Side-chain replacements in a nanobody against a bacterial GIY-YIG domain-containing protein

The target, a bacterial GIY-YIG domain-containing protein: MNYTYIVECRDKSLYTGWTTDLEKRIVAHNAGNGAKYTKSRRPVKLVYAEEHETKSDAMKREYAIKRMTRQEKLKIIKKGNIIPDARRIKVQIHT

The starting binder, a nanobody of 120 residues: EVQLVESGGRLVRTGGSLRLSCAASGLTSGINLMSWFRQAPGKEREVVADIDRSGDATWHADFVKGRFTISRDNAKNTVYLQMNSLKPEDTAVYYCARRAIISRRLQVHWGQGTQVTVSS

Here is the predicted structure of the unmutated complex.
Amino acid sequence: MNYTYIVECRDKSLYTGWTTDLEKRIVAHNAGNGAKYTKSRRPVKLVYAEEHETKSDAMKREYAIKRMTRQEKLKIIKKGNIIPDARRIKVQIHT
Amino acid sequence: EVQLVESGGRLVRTGGSLRLSCAASGLTSGINLMSWFRQAPGKEREVVADIDRSGDATWHADFVKGRFTISRDNAKNTVYLQMNSLKPEDTAVYYCARRAIISRRLQVHWGQGTQVTVSS
């Protein structure tokens, strides 16, 4: 499978890439073997990813995301995140 | 449904050791990046360590390198953080996180956290 992804760097900047091995790619970024941009901005964390069946689609999407503004990138990152509601439920119970 | 339950956090003296556990249920095939994060009061949540689905690729943050070790036991669906040479600066709530691809998109699940307190 092919993946288009965004990592958030230590300085809060966003880096977009594509890969066939997402887990190893994130470990490589943090080991300093990922990309020149991320090496000086470690640690990074994976904040967005899309699965694509073809390399072409993953690369096409990478190009599209790289042209987005920061706010557009943050919007797709927020839509992709899932956060458990346990803390909100506990707060509701206390009120 | 993915559920993550951390355990093992407690009060310990400087120089002590703890092992945190993260029991995962509802494992999906494919991508399964597991991580430990921590959050001290008034600070942002920060990544401590990552481990891939097989356990072969790991990474540890510089501020814990040589002291903490992430590992996993896939037969038990459990991820560990062995914490040695603990310092007061390690006091935080520790969270495990699972990054997986579900319906072609990254989904991130967090545990509820376990408190680690290191006294001087």

The site spans a helical stretch of the target, including Glu23, Lys24, Ile26, Val27 and Asn30, and strands carrying Tyr3 and Lys45 through Glu51. The binder's CDR1 and CDR2 loops mainly face the helix, while CDR3 lies along the strands. Numbering is sequential along each chain and follows no antibody scheme.

All structures and binding outcomes here are computed predictions, not measurements. Each round modifies the best design so far, called the incumbent.

Do L33Y and D52N undermine what the starting design does well? Yes, predicted binding is far worse, and both are dropped. The binder's Leu33 rests against target Glu23 and Ile26, while its Asp52 forms a salt bridge with target Lys24 but sits near the like charge of Glu23. Tyrosine adds bulk and a hydroxyl, and asparagine removes the charge. The variant cannot be placed reliably, so neither replacement can be singled out.

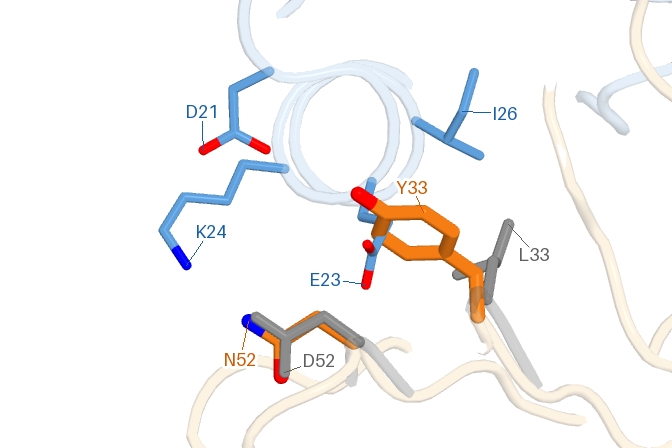
L33Y and D52N are laid onto the starting pose, with old side chains gray, new ones orange, and target Asp21, Glu23, Lys24 and Ile26 blue. Here and below, any dashes link polar atoms that lie close in one sampled model; only those that persist from model to model count as bonds in the text.

Would R104I and V108I be expected to raise or lower binding? They are predicted to lower it greatly, so the incumbent stays. In CDR3, Arg104 forms salt bridges with target Glu51 and Glu53, whereas Val108 only grazes target residues 81 to 83. No dependable pose emerges. Isoleucine cannot pair with the two acids, a plausible cost, though the second replacement may contribute.

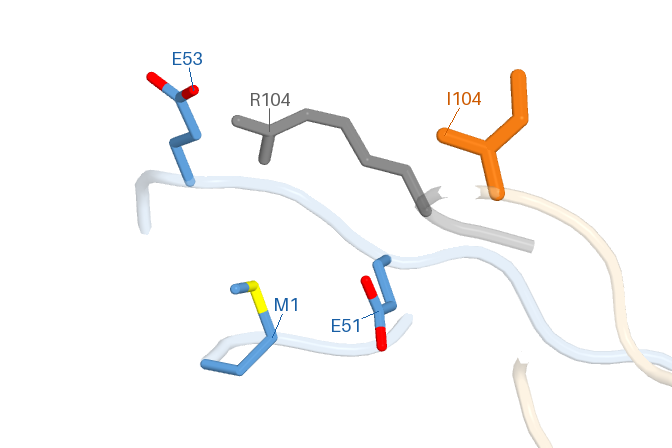
R104I is shown beside target Met1, Glu51 and Glu53.

What impact do I31P and L106I have on modelled binding strength? It is predicted to fall sharply, and neither is kept. The binder's Pro31 still touches target Tyr3, Leu22 and Glu23. Its Ile106 still lies along target Leu46 to Ala49, but lacks leucine's backbone hydrogen bond with Ala49. The pose shifts, and binder Arg104 loses its backbone bond with target Glu51 and its salt bridge with Glu53. Branching near the backbone may disturb the strand pairing, although proline could also reshape CDR1.

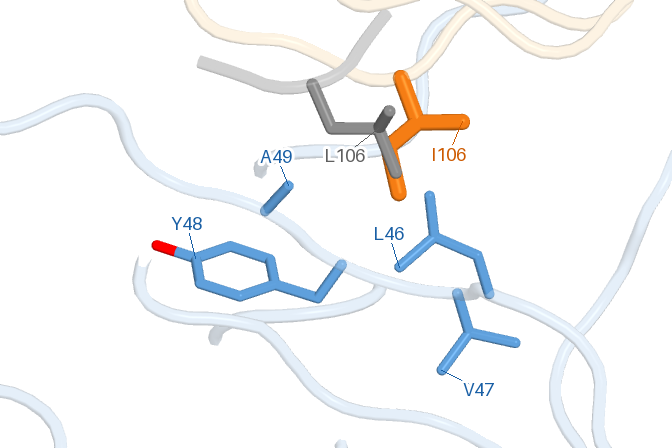
L106I is shown against target Leu46, Val47, Tyr48 and Ala49.

Do D52T and I101M undermine the incumbent? No, they improve predicted binding, and both are carried forward. In CDR2, Thr52 keeps the contact with target Glu23 without aspartate's repelling charge. It gives up the salt bridge to target Lys24, which binder Asp56 takes over. In CDR3, Met101 keeps isoleucine's contacts with target Ala49 and Glu51 and trades Tyr3 for Glu50. Charge relief or the more flexible side chain may outweigh the contacts lost elsewhere, with target Val27 and the Glu51 backbone.

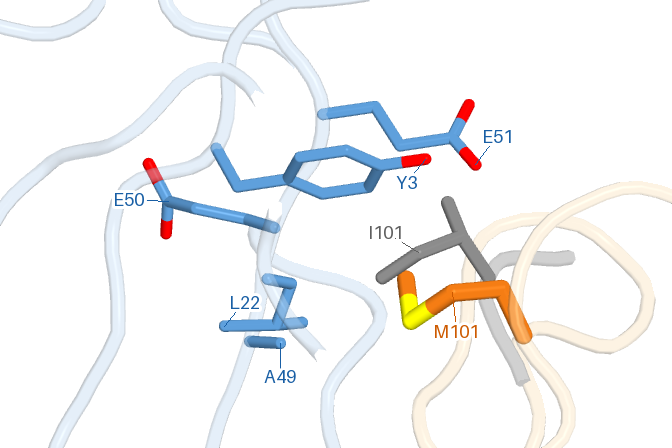
I101M is shown among target Tyr3, Leu22, Ala49, Glu50 and Glu51.

Relative to this incumbent, would D50K and R105L be expected to raise or lower binding? The prediction is that they lower it a great deal, and both are discarded. Binder Asp50 hydrogen-bonds to target Asn30, while binder Arg105 only brushes target Gly80 in this model. Lysine is longer, oppositely charged and unable to accept that bond. This could explain the loss, but the variant's placement is uncertain and leucine's share is unknown.

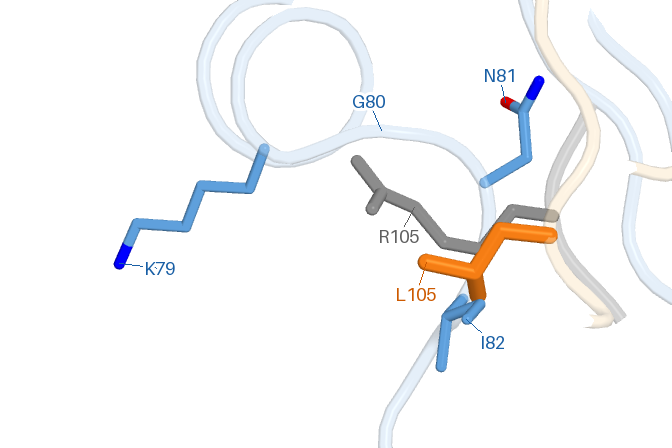
R105L is laid onto the incumbent's pose near target Lys79, Gly80, Asn81 and Ile82.

How do W59T and M101V affect predicted binding strength? Modelled strength decreases, and the incumbent stands. Binder Trp59 covers target Asn30, Ala31 and Pro43 and hydrogen-bonds to the Asn30 backbone; threonine touches Val27 and Asn30 without that bond. Binder Val101 meets target Tyr3 instead of Ala49 to Glu51. Both replacements shrink a side chain, and the lost coverage probably outweighs gains elsewhere, including a restored backbone bond from binder Arg104 to target Glu51.

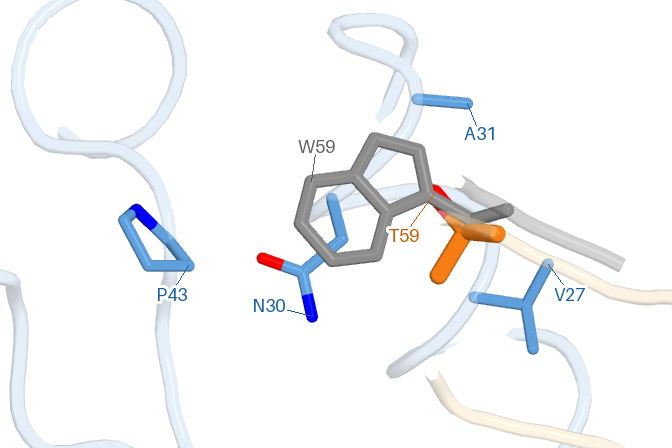
W59T is shown with target Val27, Asn30, Ala31 and Pro43.

Does D56W undermine what the incumbent does well? Yes, severely in the prediction, so it is rejected. Asp56 in CDR2 is the salt-bridge partner of target Lys24. Tryptophan puts a large neutral ring there, and the model finds no convincing pose. Because this replacement comes alone, it suggests that the position needs aspartate's charge, its small size or both.

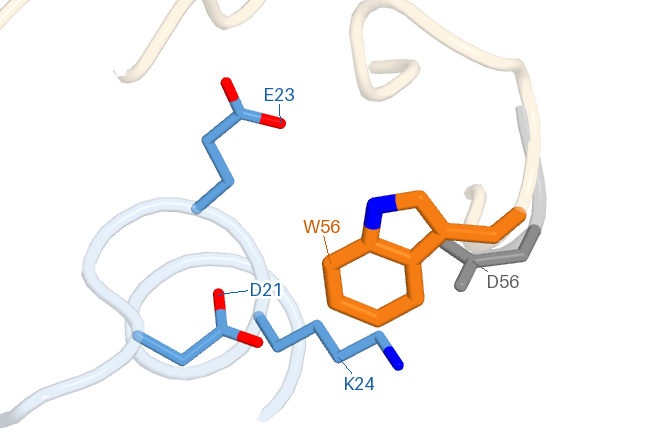
D56W is laid onto the incumbent's pose beside target Asp21, Glu23 and Lys24.

Would L106Q be expected to raise or lower binding? It is computed to lower it steeply, and leucine stays. Binder Leu106 nestles against target Leu46, Val47, Tyr48 and Ala49. The variant has no trustworthy pose, but a reasonable inference is that glutamine's amide would shed water on this largely nonpolar surface without finding partners in return.

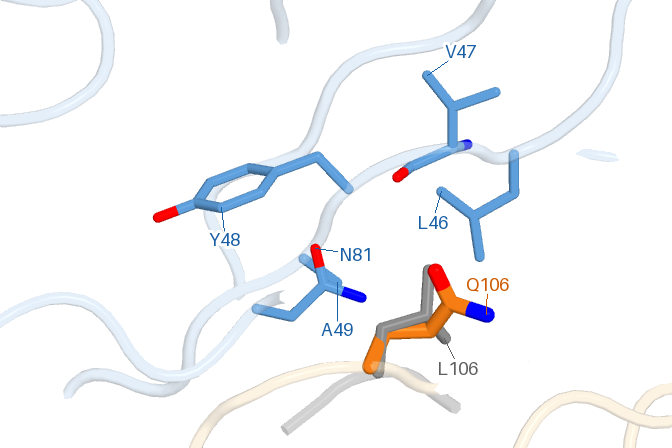
L106Q is laid onto the incumbent's pose with target Leu46 to Ala49 and Asn81.

What do N32Y and R104K do to predicted binding strength? Computed strength drops greatly, and neither is retained. Binder Tyr32 keeps the backbone hydrogen bond that asparagine makes to target Glu23. Binder Arg104 only skims target Glu51 in the incumbent, and lysine likewise skims Ala49 to Glu51. These nearly unchanged contacts do not explain the loss.

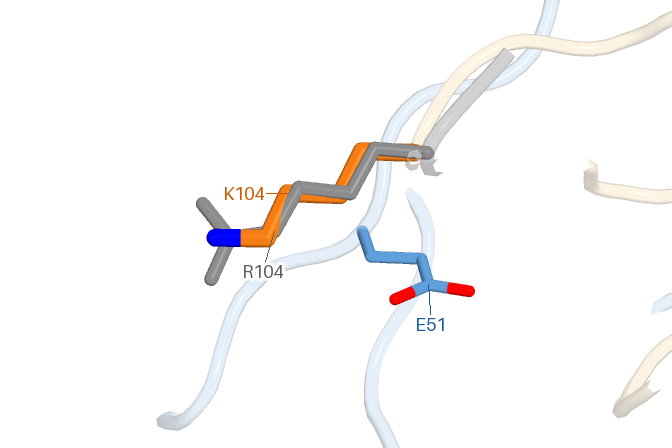
R104K is shown near target Glu51, with the incumbent laid onto the variant's pose.

Do N32G and T52S undermine the incumbent? Yes, predicted binding is weaker, and both are set aside. Binder Gly32 loses the backbone bond to target Glu23, and binder Ser52 hardly reaches that residue, which threonine presses against. The pose shifts, with binder Ile31 leaving Glu23 and binder Leu33 gaining a backbone bond to it. A looser CDR1 or the missing threonine methyl group could be responsible.

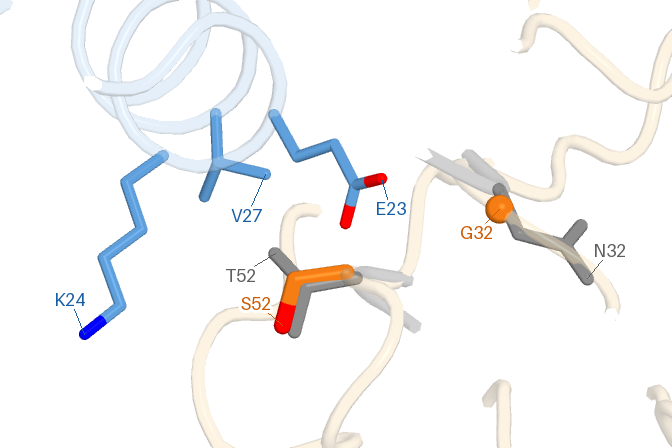
T52S and N32G are shown with target Glu23, Lys24 and Val27.

Would T58S and S103G be expected to raise or lower binding? Neither; predicted binding is about the same, and the incumbent remains. Binder residue 58 makes only glancing contact with target Val27 as threonine or serine, and binder residue 103 has no lasting target contact in either form. Trimming such peripheral side chains apparently costs little.

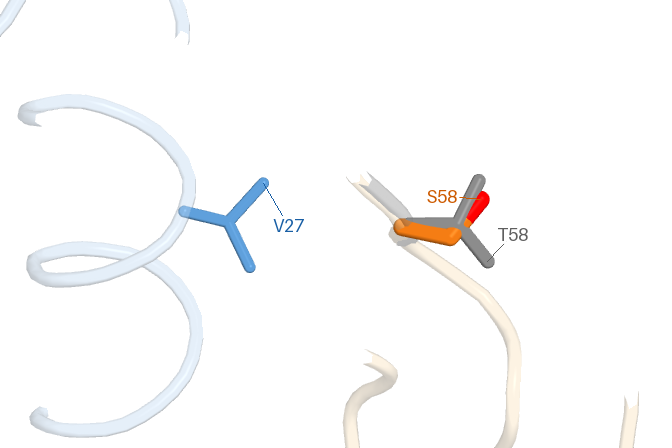
T58S is shown near target Val27, with the incumbent laid onto the variant's pose.

What is the impact of T52Q on computed binding strength? A large decrease is predicted, so threonine stays. Binder Thr52 fits against target Glu23, whereas the glutamine variant cannot be positioned with confidence. Both are neutral, so avoiding a negative charge is evidently not enough. This spot probably favors a compact side chain.

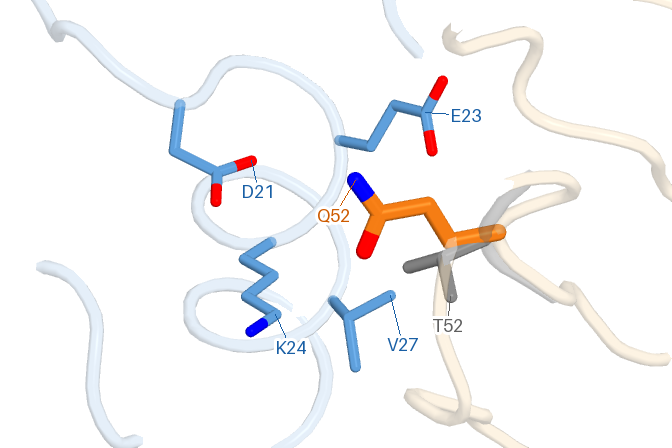
T52Q is laid onto the incumbent's pose among target Asp21, Glu23, Lys24 and Val27.

Does G30S undermine what the incumbent does well? No, it builds on it, with better predicted binding, and the variant becomes the incumbent. Gly30 in CDR1 scarcely meets target Glu23, while serine hydrogen-bonds to target Tyr3. As the pose shifts, binder Leu33 gains a backbone bond to target Glu23 and binder Leu106 loses its packing against target Ala49. The gain belongs to this single replacement, perhaps through the new bonds or a less flexible loop.

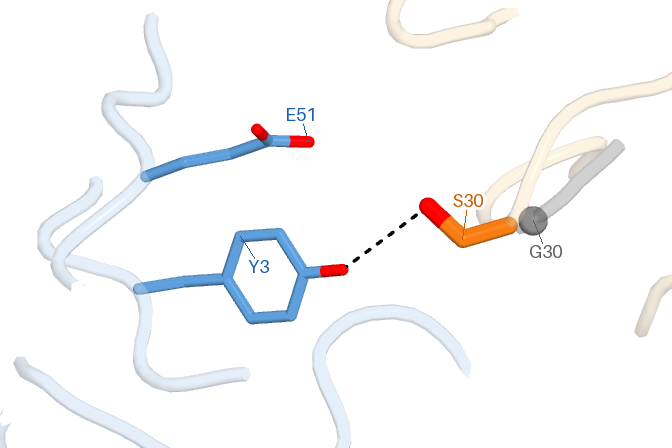
G30S is shown with target Tyr3 and Glu51.

Would V108Y be expected to raise or lower binding? It is predicted to lower it, and valine stays. Binder Val108 lightly touches target Ile82 and Ile83, while tyrosine hydrogen-bonds to the backbone of target Leu46. The pose shifts, and binder Arg105 parts from target Ile82. Accommodating the ring may cost more than the bond returns, though the contacts alone do not settle this.

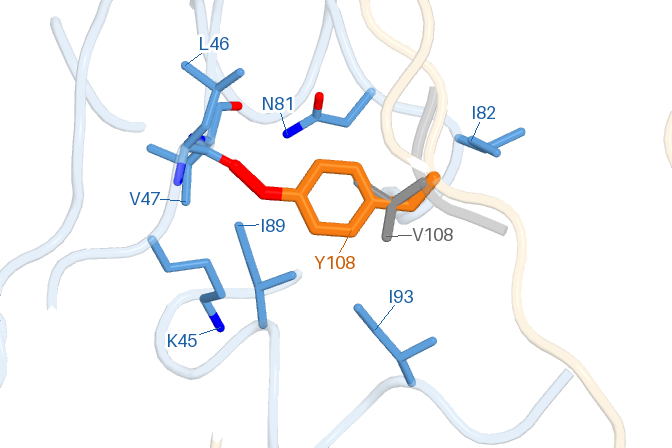
V108Y is shown among target residues including Lys45, Leu46, Val47, Asn81 and Ile82.

How does L33Y alone affect modelled binding strength? Predicted strength falls drastically, and the replacement is dropped. Binder Leu33 lies against target Glu23 and Ile26, and with tyrosine there is again no reliable pose. L33Y is thus harmful without D52N, its companion in the first round. The ring or its hydroxyl could be at fault, and this round cannot separate them.

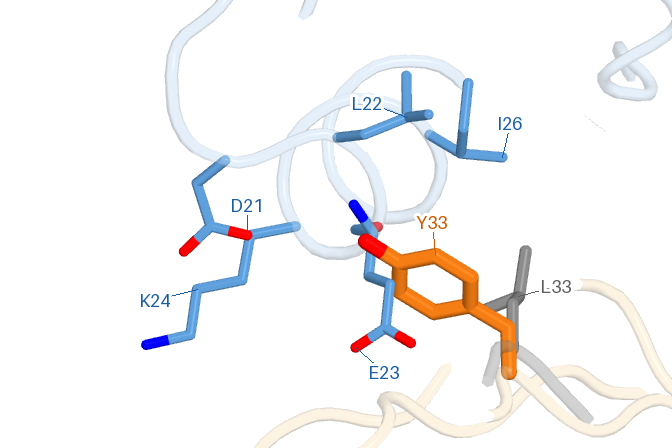
L33Y is laid onto the incumbent's pose near target Asp21 to Lys24 and Ile26.

Do L33N and Q107I undermine the incumbent? Yes, modelled binding is far weaker, and neither is adopted. Asparagine puts a polar amide where binder Leu33 meets target Glu23 and Ile26, while isoleucine replaces binder Gln107, which leans on target Ile82. The pose is unresolved. A need for nonpolar contact at position 33 would fit, but Q107I may share the blame.

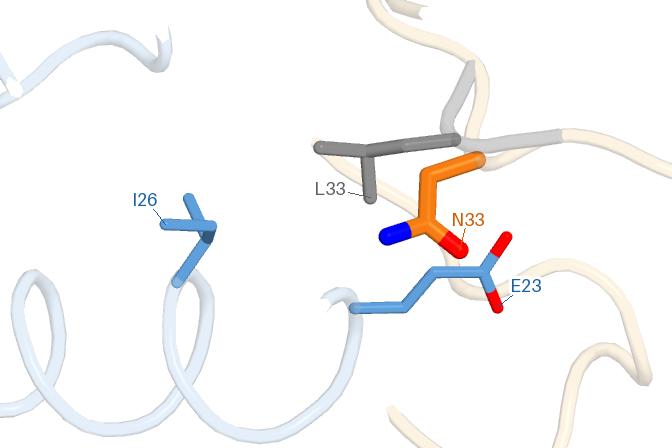
L33N is laid onto the incumbent's pose beside target Glu23 and Ile26.

Would L33F and R99Y be expected to raise or lower binding? They are predicted to raise it, and both are kept. Binder Phe33 retains leucine's contacts and also reaches target Val27. Binder Tyr99 stays against target Leu46 but loses arginine's hydrogen bond to its backbone. In the shifted pose, binder Ser30 bonds to target Glu51, and binder Phe37 and Ala57 meet target Lys45 and Val27 respectively, while binder Arg105 leaves target Ile82. A ring can therefore fit at position 33, which suggests that tyrosine's hydroxyl is the trouble there. However, R99Y may help make room, and neither replacement earns the credit alone.

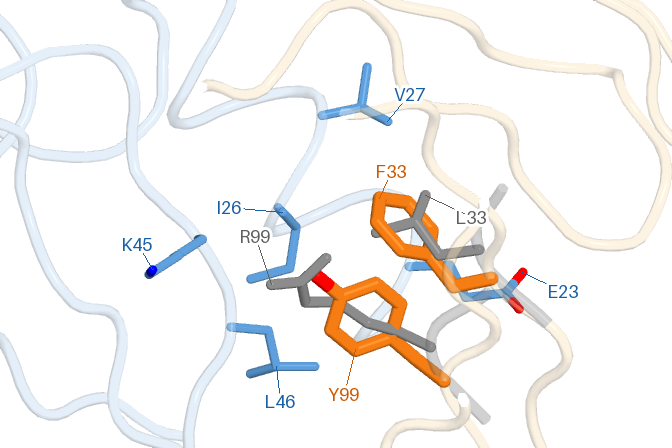
L33F and R99Y are shown with target Glu23, Ile26, Val27, Lys45 and Leu46.

The best design overall carries G30S, L33F, D52T, R99Y and I101M: EVQLVESGGRLVRTGGSLRLSCAASGLTSSINFMSWFRQAPGKEREVVADITRSGDATWHADFVKGRFTISRDNAKNTVYLQMNSLKPEDTAVYYCARYAMISRRLQVHWGQGTQVTVSS

It is predicted to bind far better than the starting design, and its interface is modelled with confidence.

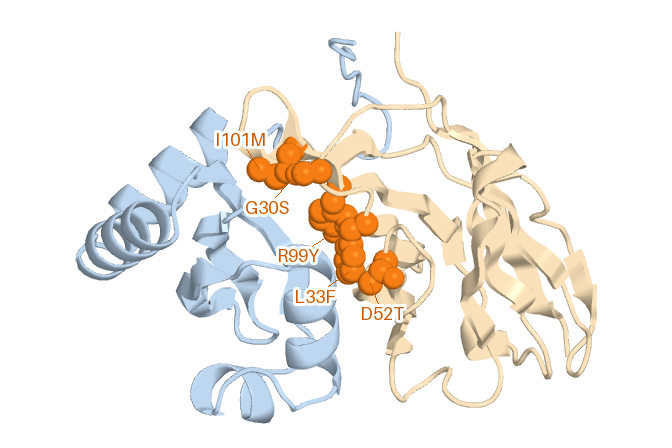
The whole final complex shows the target in pale blue and the binder in pale orange, with side chains that differ from the start as orange spheres.

On the helical side of this target, the predictions favor a nonpolar side chain at binder position 33, against target Ile26 and Val27, and a compact, neutral threonine at binder position 52, beside target Glu23. They also favor binder Asp56 opposite target Lys24, and binder Ser30 as a hydrogen-bond partner for target Tyr3. Binder Asp50 and Trp59 hold target Asn30, and the backbone of binder Asn32 bonds to target Glu23, though these positions are tested only in paired replacements.

Along the strands, the predictions favor binder Leu106 on target Leu46 to Ala49. With less direct support, they favor binder Tyr99 on target Leu46, a long, flexible binder Met101 across target Tyr3 and Ala49 to Glu51, and binder Arg104 near the target's acidic Glu51 and Glu53. Small side chains suffice at binder positions 58 and 103. The choices predicted to be worth avoiding in the binder are polar groups at 33 or 106, a long side chain at 52, a bulky neutral ring at 56, and tyrosine at 108, even though it adds a hydrogen bond.